Mutating a minibinder against a DUF3592 domain-containing protein

The starting design is a 64-residue minibinder, two helices joined by a loop, lying against a DUF3592 domain-containing protein from Verrucomicrobiae. All structures and binding outcomes here are computed, not measured.

Target sequence: MRDVKNDSSPNPLKTPLHLAGRIWKAFLGLGIATAGCIFAQYLWGSYERAAEMDSWIELPCIIETTNIDDSQLNQRGVPKYILTVTYRYSHEGKERTSDRVKRLPTEGSDPRKVKNKEKRYPVGTETVCYVKPDDPAFAILKKDSKAGLYSIWFPCLFIVGGAGMTLSALFRRN

Starting design: NGSGDEEEEEEEKKKKYAELKEIQDEAMDTYVKFIQDPDNTELGLKLFALQIKHFKIFKEILQD

Co-folded model of the target and the binder:
């Protein structure tokens, strides 16, 4: 018998089961709260990146090339479609070229969705790009969404609920 | 000129937000039951699963 289950607890009828149940409940609560924290940090980081882009410099640009690269495969050997858009802009008298549509590469397994996004960037189109003030070679065509902040209440529910479950298990409140 | 394709993409986005709302509503209903019975590990596990499902869909929205 394990020492925990055979200890000299004053409540022998339910001591091993009661302790094991409390430990399990504390771990489950901790897991829920930890996952909530990770999700909240992800959403907050997403918002901070999008909010920082409010300071980026809006410049006119012209689309030079637009195509879909289907030469790569994902981890399962299925074709991965990557939208490649190059555009030219001028910053402080210097001509620059960027190939970034969004901060992260535009890719997917559904060729229809990637092709629909390609239609947004016809060659020769005059549009706007957003240039990072600290690194003028870094430009994008579409800013990150601030939507993450509006959903942060959801993981916060699990942080509170998970913490409450953990505290209850530790302090014998139920 | 691509108007039909833009409309289809907008409809798909609306579907994702509707799915999020369904998950949020179910999570709120489950959470209300959970605060009344905080020792119920089945409800806790359900909340954990809903949290993961919500995160996966919202991550797709943010990356789109």
């Amino acid at each position: 018998m394990r020492d925990v289950k055979n200890d000299s607890s004053p409540n022998p009828l339910k001591t091993p089961l009661h302790l094991a149940g409390r430990i399990w409940k504390a771990f489950l609560g901790l897991g829920i709260a930890t996952a909530g924290c990770i999700f909240a940090q992800y959403l907050w980081g997403s918002y901070e990146r999008a909010a920082e882009m409010d300071s980026w410099i809006e410049l006119p640009c012209i689309i030079e090339t637009t195509n879909i690269d289907d030469s790569q495969l994902n981890q399962r050997g299925v074709p991965k479609y990557i939208l490649t858009v190059t555009y030219r802009y001028s910053h402080e008298g210097k001509e620059r070229t960027s190939d970034r549509v969004k901060r992260l590469p535009t890719e997917g397994s559904d060729p229809r969705k990637v092709k629909n996004k390609e239609k947004r960037y016809p060659v020769g189109t005059e549009t706007v790009c957003y240039v990072k003030p600290d690194d003028p070679a870094f430009a994008i065509l579409k800013k990150d969404s601030k939507a993450g902040l509006y959903s942060i209440w959801f993981p916060c529910l699990f942080i509170v609920g998970g913490a409450g479950m953990t505290l209850s298990a530790l302090f014998r409140r139920n | 000129n691509g108007s039909g394709d833009e409309e289809e993409e907008e409809e798909e986005k609306k579907k994702k937000y509707a799915e999020l709302k369904e998950i949020q509503d179910e999570a709120m209903d489950t959470y209300v039951k959970f605060i009344q019975d905080p020792d119920n590990t089945e409800l806790g596990l359900k909340l954990f699963a809903l949290q993961i499902k919500h995160f996966k869909i919202f991550k797709e929205i943010l990356q789109d």

The binder's acidic N-terminal stretch forms salt bridges with target Arg112, Lys113, Lys119 and Arg120. Further along, its first helix lies against target Trp153, Phe154 and Leu157, while its second follows a largely nonpolar surface from target Trp24 to Leu43. Each trial is compared with the current lead, initially this design.

Q: Is Asp5His/Asp39Tyr predicted to strengthen or weaken the complex?

A: Neither. Binder Asp5 and Asp39 give up salt bridges to target Lys119 and Lys25, but the new rings rest against the same lysines, and His5 hydrogen-bonds to the backbone of target Asn116. The exchanges may balance out. The lead stays.

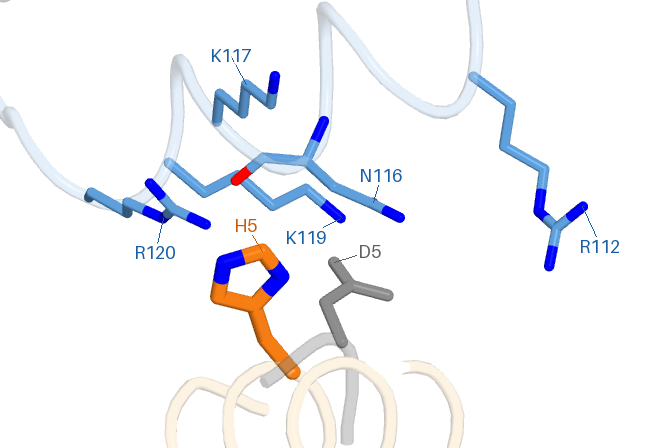
Asp5His near target Asn116 and Lys119, with the old side chain gray, the new one orange and target residues blue. In every panel, a dashed line is a polar contact in that particular model; the text goes by what most predictions agree on, which may be fewer bonds.

Q: Assess whether Leu47Trp/Ile52Pro damages predicted binding.

A: It does; predicted binding suffers, and the binder cannot be placed reliably. Its Leu47 originally meets target Phe158, while Ile52 has no consistent partner. Tryptophan may crowd the interface, or proline, lacking a backbone NH, may disrupt the second helix.

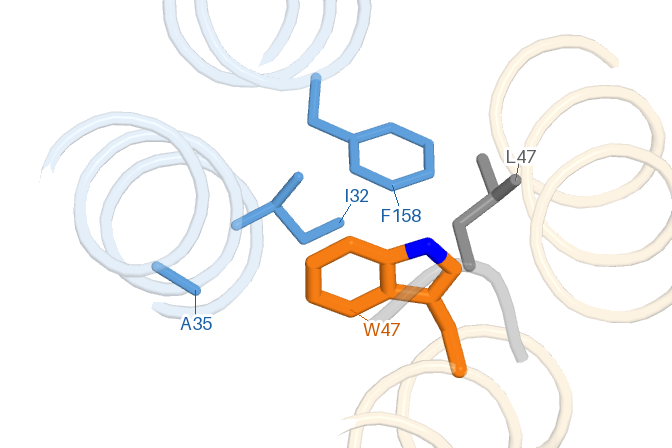
Leu47Trp beside target Ile32, Ala35 and Phe158.

Q: What is the predicted effect of Asp39Tyr/Gly44Trp/His54Ile/Leu62Ser on binding?

A: Strongly negative, with no dependable binding arrangement. In the lead, these positions respectively pair with target Lys25, graze Ile32, and contact Phe154 and Tyr42. Asp39Tyr was tolerated earlier, so suspicion falls on the added bulk at 44 or the reshaped side chains at 54 and 62.

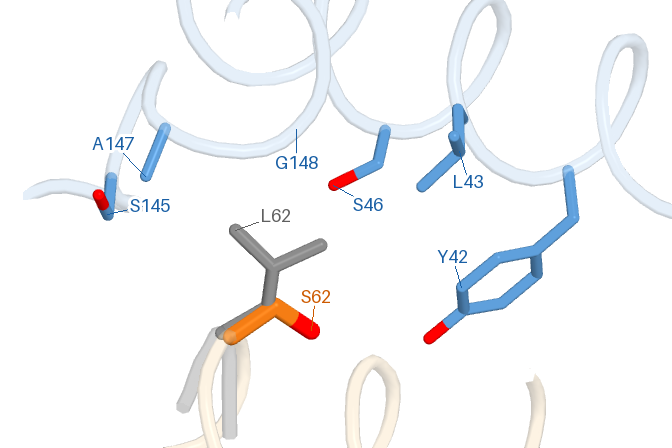
Leu62Ser near target Tyr42, Ala147 and Gly148.

Q: Imagine a binder differing from the current lead only by Glu8Leu. How would its predicted affinity compare?

A: It is roughly unchanged. Leucine loses the salt bridge to target Arg112 and finds no lasting partner, suggesting that this ion pair contributes little. The mutation is not kept.

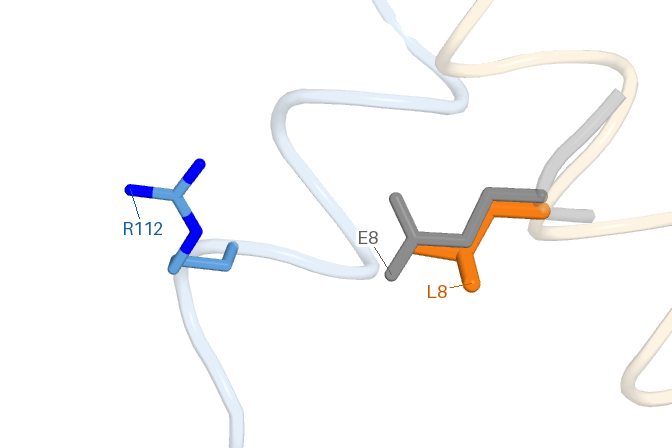
Glu8Leu beside target Arg112.

Q: Is Asp39Gly/Phe58Met predicted to bind more strongly?

A: Yes, it is predicted to bind far more strongly, and it becomes the current lead. Gly39 abandons the salt bridge to target Lys25, while binder Thr41 gains contact with that lysine and target Met165. Phe58 spanned target Leu43, Ala147, Gly148 and Ser151; Met58 retains only Ala147. A more pliable loop or a slimmer side chain may let the helices settle better, but the two effects cannot be separated.

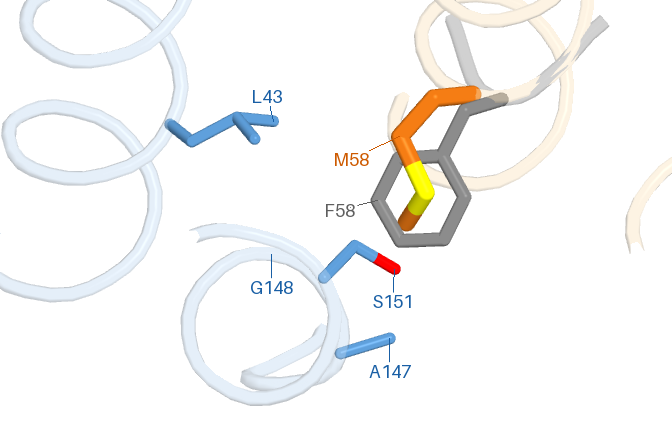
Phe58Met among target Leu43, Ala147, Gly148 and Ser151.

Q: Is the Leu62Thr variant expected to bind less well than the current lead?

A: Yes, weaker binding is predicted. Binder Leu62 now sits against target Ala147 and Gly148, whereas threonine meets target Ser46 instead. Binder Met58 and Gln63 gain contacts, but these apparently cannot make up for losing leucine's longer, nonpolar reach.

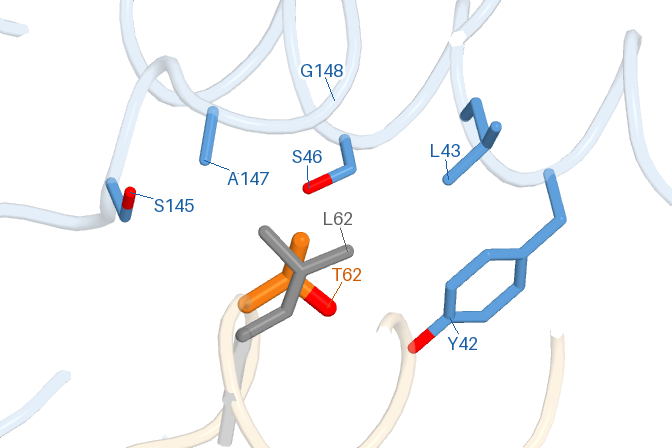
Leu62Thr near target Ser46, Ala147 and Gly148.

Q: Is Glu8Ala/Pro38Lys/His54Tyr/Leu62Ser predicted to strengthen or weaken the complex?

A: It greatly weakens the modelled complex, leaving the binder's placement uncertain. The replaced residues contact target Arg112, Ser168, Phe154 and the Ala147/Gly148 patch, respectively. Serine plausibly shares threonine's shortcoming at 62, though the new loop charge or the larger ring at 54 could also hurt.

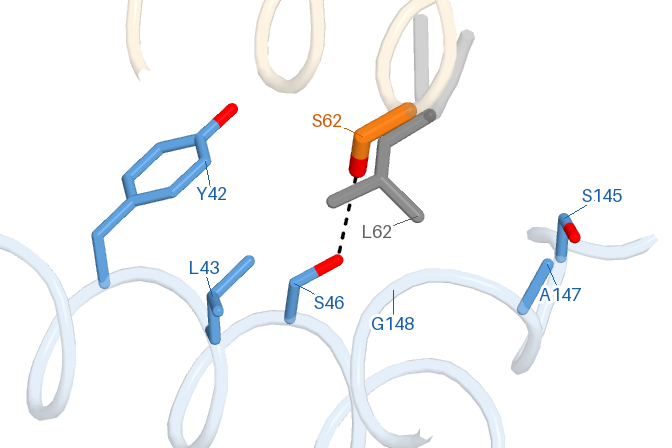
Leu62Ser beside target Ser46, Ala147 and Gly148.

Q: Assess whether Pro38Ile damages predicted binding.

A: It doesn't; predicted binding improves, and this variant becomes the current lead. In the binder's loop, Pro38 touches target Ser168, whereas Ile38 lies against target Gly164 and Met165. A branched hydrocarbon probably suits the methionine and the open surface beside it, where glycine has no side chain.

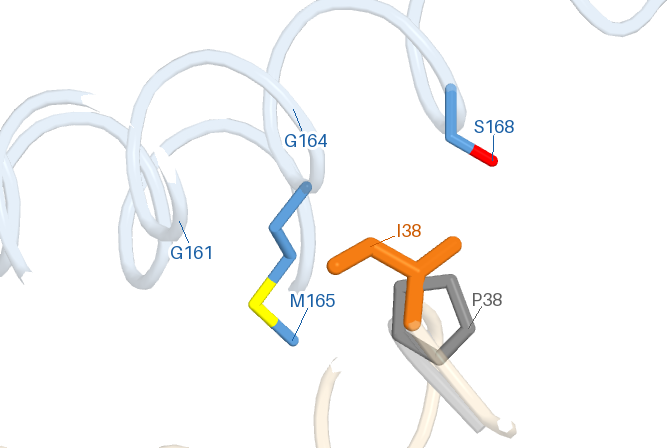
Pro38Ile near target Gly164, Met165 and Ser168.

Q: What is the predicted effect of Gly2Pro/Asp5Gly/Gln24Glu/Phe48His?

A: Positive, and all four are carried forward. Pro2 gains contact with target Pro122, Gly5 drops the salt bridge to target Lys119, and binder Glu8 now hydrogen-bonds to target Asn116. Glu24 stays against target Trp153 and Phe154, while His48 keeps target Ile32 but leaves Gly31. No single mutation can take the credit.

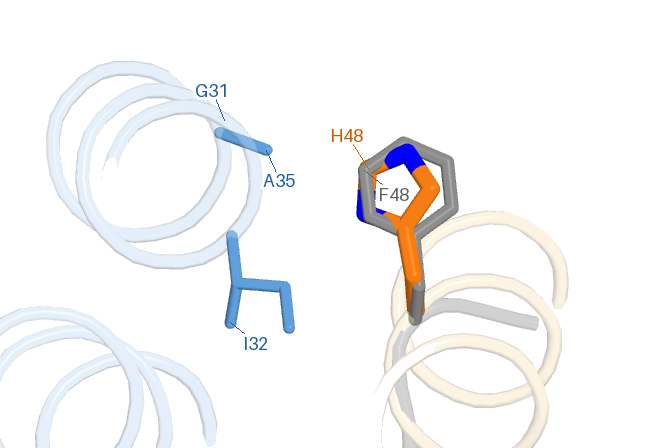
Phe48His beside target Gly31, Ile32 and Ala35.

Q: Imagine a binder differing from the current lead only by Gln63Ala. How would its predicted affinity compare?

A: It is comparable, so the lead stays. The backbone hydrogen bond from binder position 63 to target Lys102 fades to a glancing contact. Neither that bond nor the glutamine side chain seems essential.

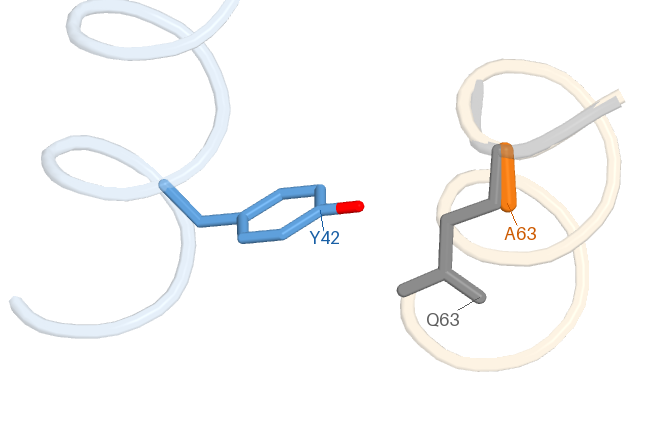
Gln63Ala near target Tyr42.

Q: Is Glu8Pro/Ile38Ala/Met58Phe/Leu62Met predicted to bind more strongly?

A: No, it is predicted to bind far more weakly. Pro8 loses the hydrogen bond to target Asn116, Ala38 scarcely reaches target Met165, and Met62 shifts from target Ala147 and Gly148 to Ser145. Phe58 adds target Tyr42 and Gly148 to its neighbors, yet the broader contact does not rescue the design. Losing the favorable isoleucine probably contributes.

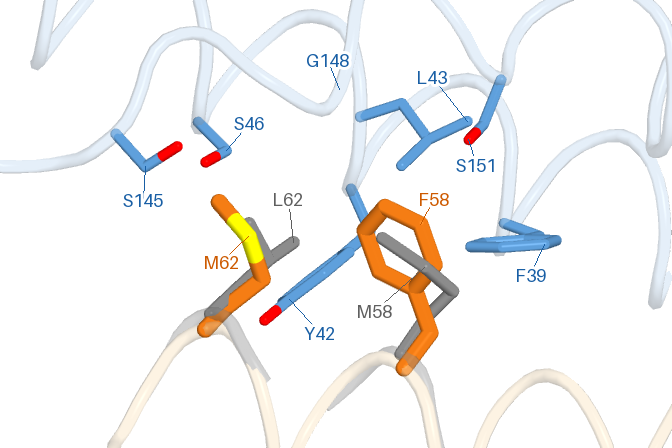
Met58Phe and Leu62Met among target Phe39, Tyr42, Ser145 and Gly148.

Q: Is the Ile23Met/His54Phe/Lys59Ile/Gln63Tyr variant expected to bind less well than the current lead?

A: Yes, much weaker binding is predicted. Met23 loses a faint touch on target Phe154, and Phe54 keeps that ring but trades target Phe39 for Ser151. Ile59 stays on target Tyr42, while Tyr63 exchanges the backbone bond to target Lys102 for hydrogen bonds to Tyr42 and Arg49. These contacts do not readily explain so large a drop.

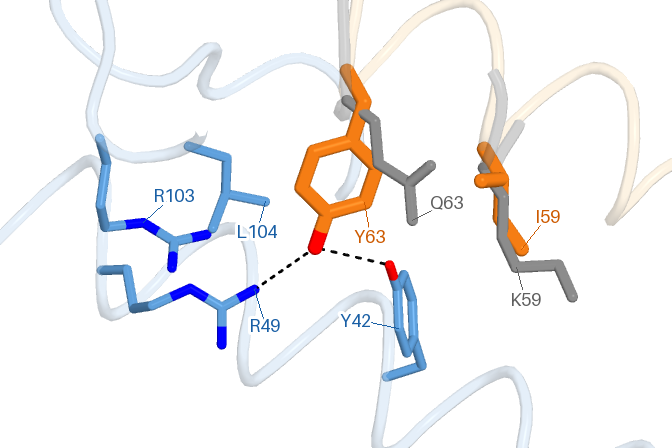
Gln63Tyr and Lys59Ile near target Tyr42, Arg49 and Leu104.

Q: Is Lys59Tyr/Leu62His predicted to strengthen or weaken the complex?

A: It weakens the modelled complex. Tyr59 meets target Tyr42 as lysine does, but His62 also turns to that ring, vacating target Ala147 and Gly148. Binder His54 and Met58 both lose target Phe39. The more polar histidine may be a poor substitute for leucine, although Tyr59 could share the blame.

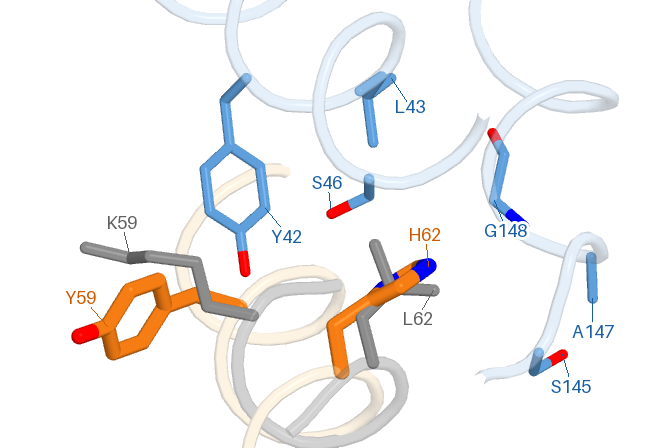
Leu62His and Lys59Tyr around target Tyr42, Ala147 and Gly148.

Q: Assess whether Leu62Tyr damages predicted binding.

A: It does; predicted binding suffers. Tyrosine reaches target Ser145 and hydrogen-bonds to the backbone of target Gly148, but gives up leucine's contact with Ala147. With both smaller threonine and larger tyrosine faring worse alone, this site seems to favor leucine's particular shape and nonpolar character.

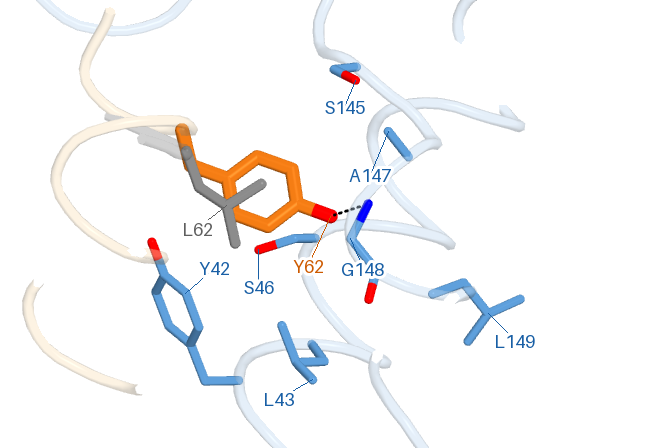
Leu62Tyr beside target Ser145, Ala147 and Gly148.

Q: What is the predicted effect of Asn1Glu/Glu24Val/Leu45Ser/His48Trp?

A: Negative. Glu1 loses a marginal contact with target Lys119, and Val24 keeps target Trp153 and Phe154. Trp48 spreads beyond target Ile32 to Gly31 and Ala35, while Ser45 only brushes target Leu28, which Leu45 covers. Losing that leucine pairing is one plausible cost, but it is not isolated.

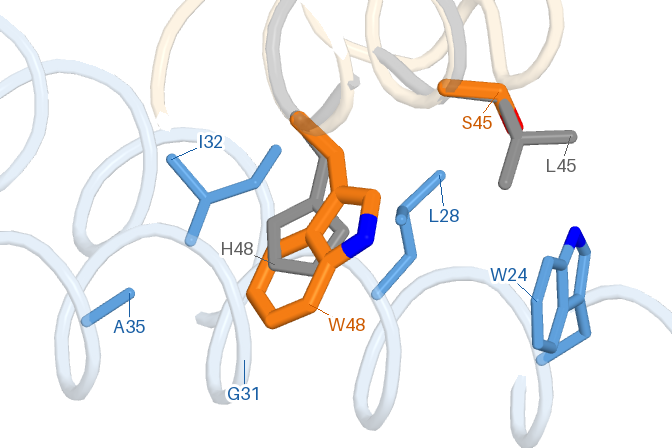
His48Trp and Leu45Ser near target Leu28, Gly31, Ile32 and Ala35.

Q: Imagine a binder differing from the current lead only by Gly44Met. How would its predicted affinity compare?

A: It is about the same, and the mutation is not kept. Where glycine hardly meets the target, methionine reaches target Ile32, Gly161 and Met165. However, binder Thr41 loses target Trp24, and binder Gln51 loses target Ala35 and its hydrogen bond to the Gly36 backbone. Filling the gap may displace as much as it adds.

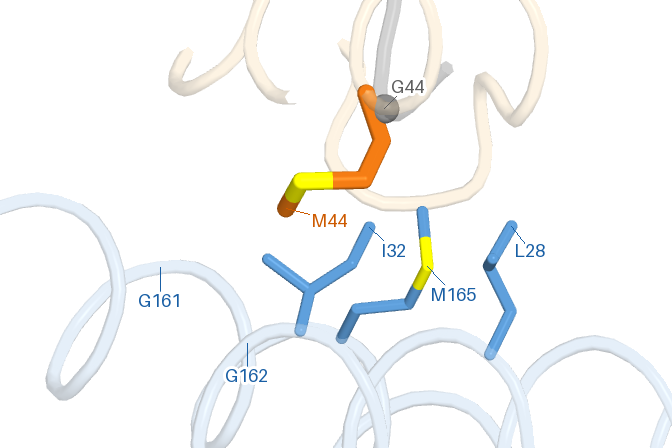
Gly44Met among target Ile32, Gly161 and Met165.

Q: Is Glu6Leu/Glu24Ile/Gly39Ser/Leu62Gln predicted to bind more strongly?

A: No, it is predicted to bind far more weakly. Leu6 loses target Arg120, while Ile24 and Ser39 keep their predecessors' neighbors. Gln62 leaves target Ala147 and Gly148 to hydrogen-bond with target Ser46. This echoes the shift seen with threonine, though the other mutations may deepen the loss.

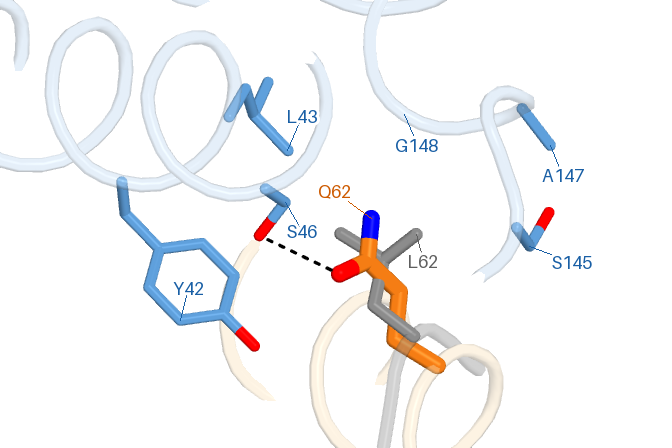
Leu62Gln near target Ser46, Ala147 and Gly148.

Q: Is the Glu24Phe/His48Phe variant expected to bind less well than the current lead?

A: Yes, weaker binding is predicted. Phe24 adds target Tyr150 to Trp153 and Phe154, and Phe48 regains target Gly31 alongside Ile32. Contacts grow, so they do not explain the decline. The result suggests that at least one of these positions prefers its smaller, more polar residue.

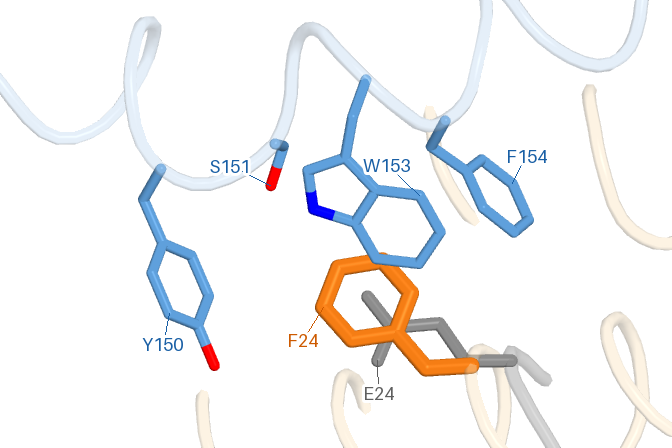
Glu24Phe beside target Tyr150, Trp153 and Phe154.

The best design overall carries Gly2Pro/Asp5Gly/Gln24Glu/Pro38Ile/Asp39Gly/Phe48His/Phe58Met. It is predicted to bind far better than the starting design, with a confidently modelled interface.

Final design: NPSGGEEEEEEEKKKKYAELKEIEDEAMDTYVKFIQDIGNTELGLKLHALQIKHFKIMKEILQD

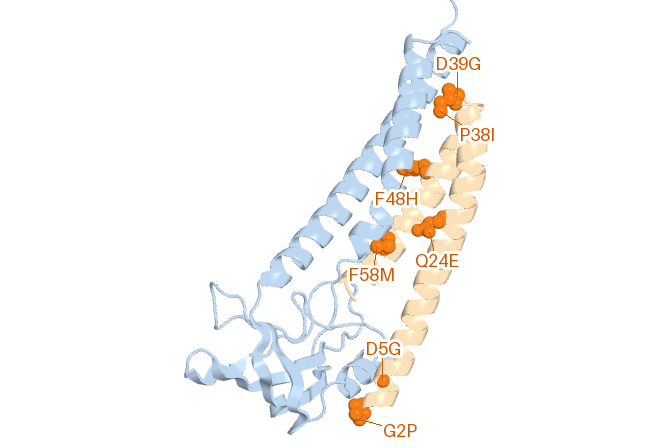
The whole final complex, with the target pale blue, the binder pale orange and side chains that differ from the start as orange spheres.

The predictions favor nonpolar side chains that fit the target's helical surface closely. The clearest cases are binder Ile38 against target Gly164 and Met165, and binder Leu62 against target Ala147 and Gly148. Gly39 with flexible Met58 is favored as a pair. Binder Glu24 and His48 belong to a favorable group, and variants making them more hydrophobic fare worse, always alongside other mutations.

The modelled interface also rests on binder Tyr31 against target Leu157 and Gly161, Leu45 against target Leu28, Leu47 and Gln51 against target Phe158, and His54 and Phe55 against target Phe39, though none is tested alone. Acidic binder residues at 9, 12 and 64 pair with target Arg120, Lys113 and Lys117. Binder positions 8, 44 and 63 each tolerate a substitution without gain.

The predictions argue against shortening position 38 or putting polar or aromatic residues at 62. More tentatively, they discourage replacing His54 or introducing proline within the second helix. Extra bulk or a new hydrogen bond is not enough to improve predicted binding, especially when it displaces an existing nonpolar contact.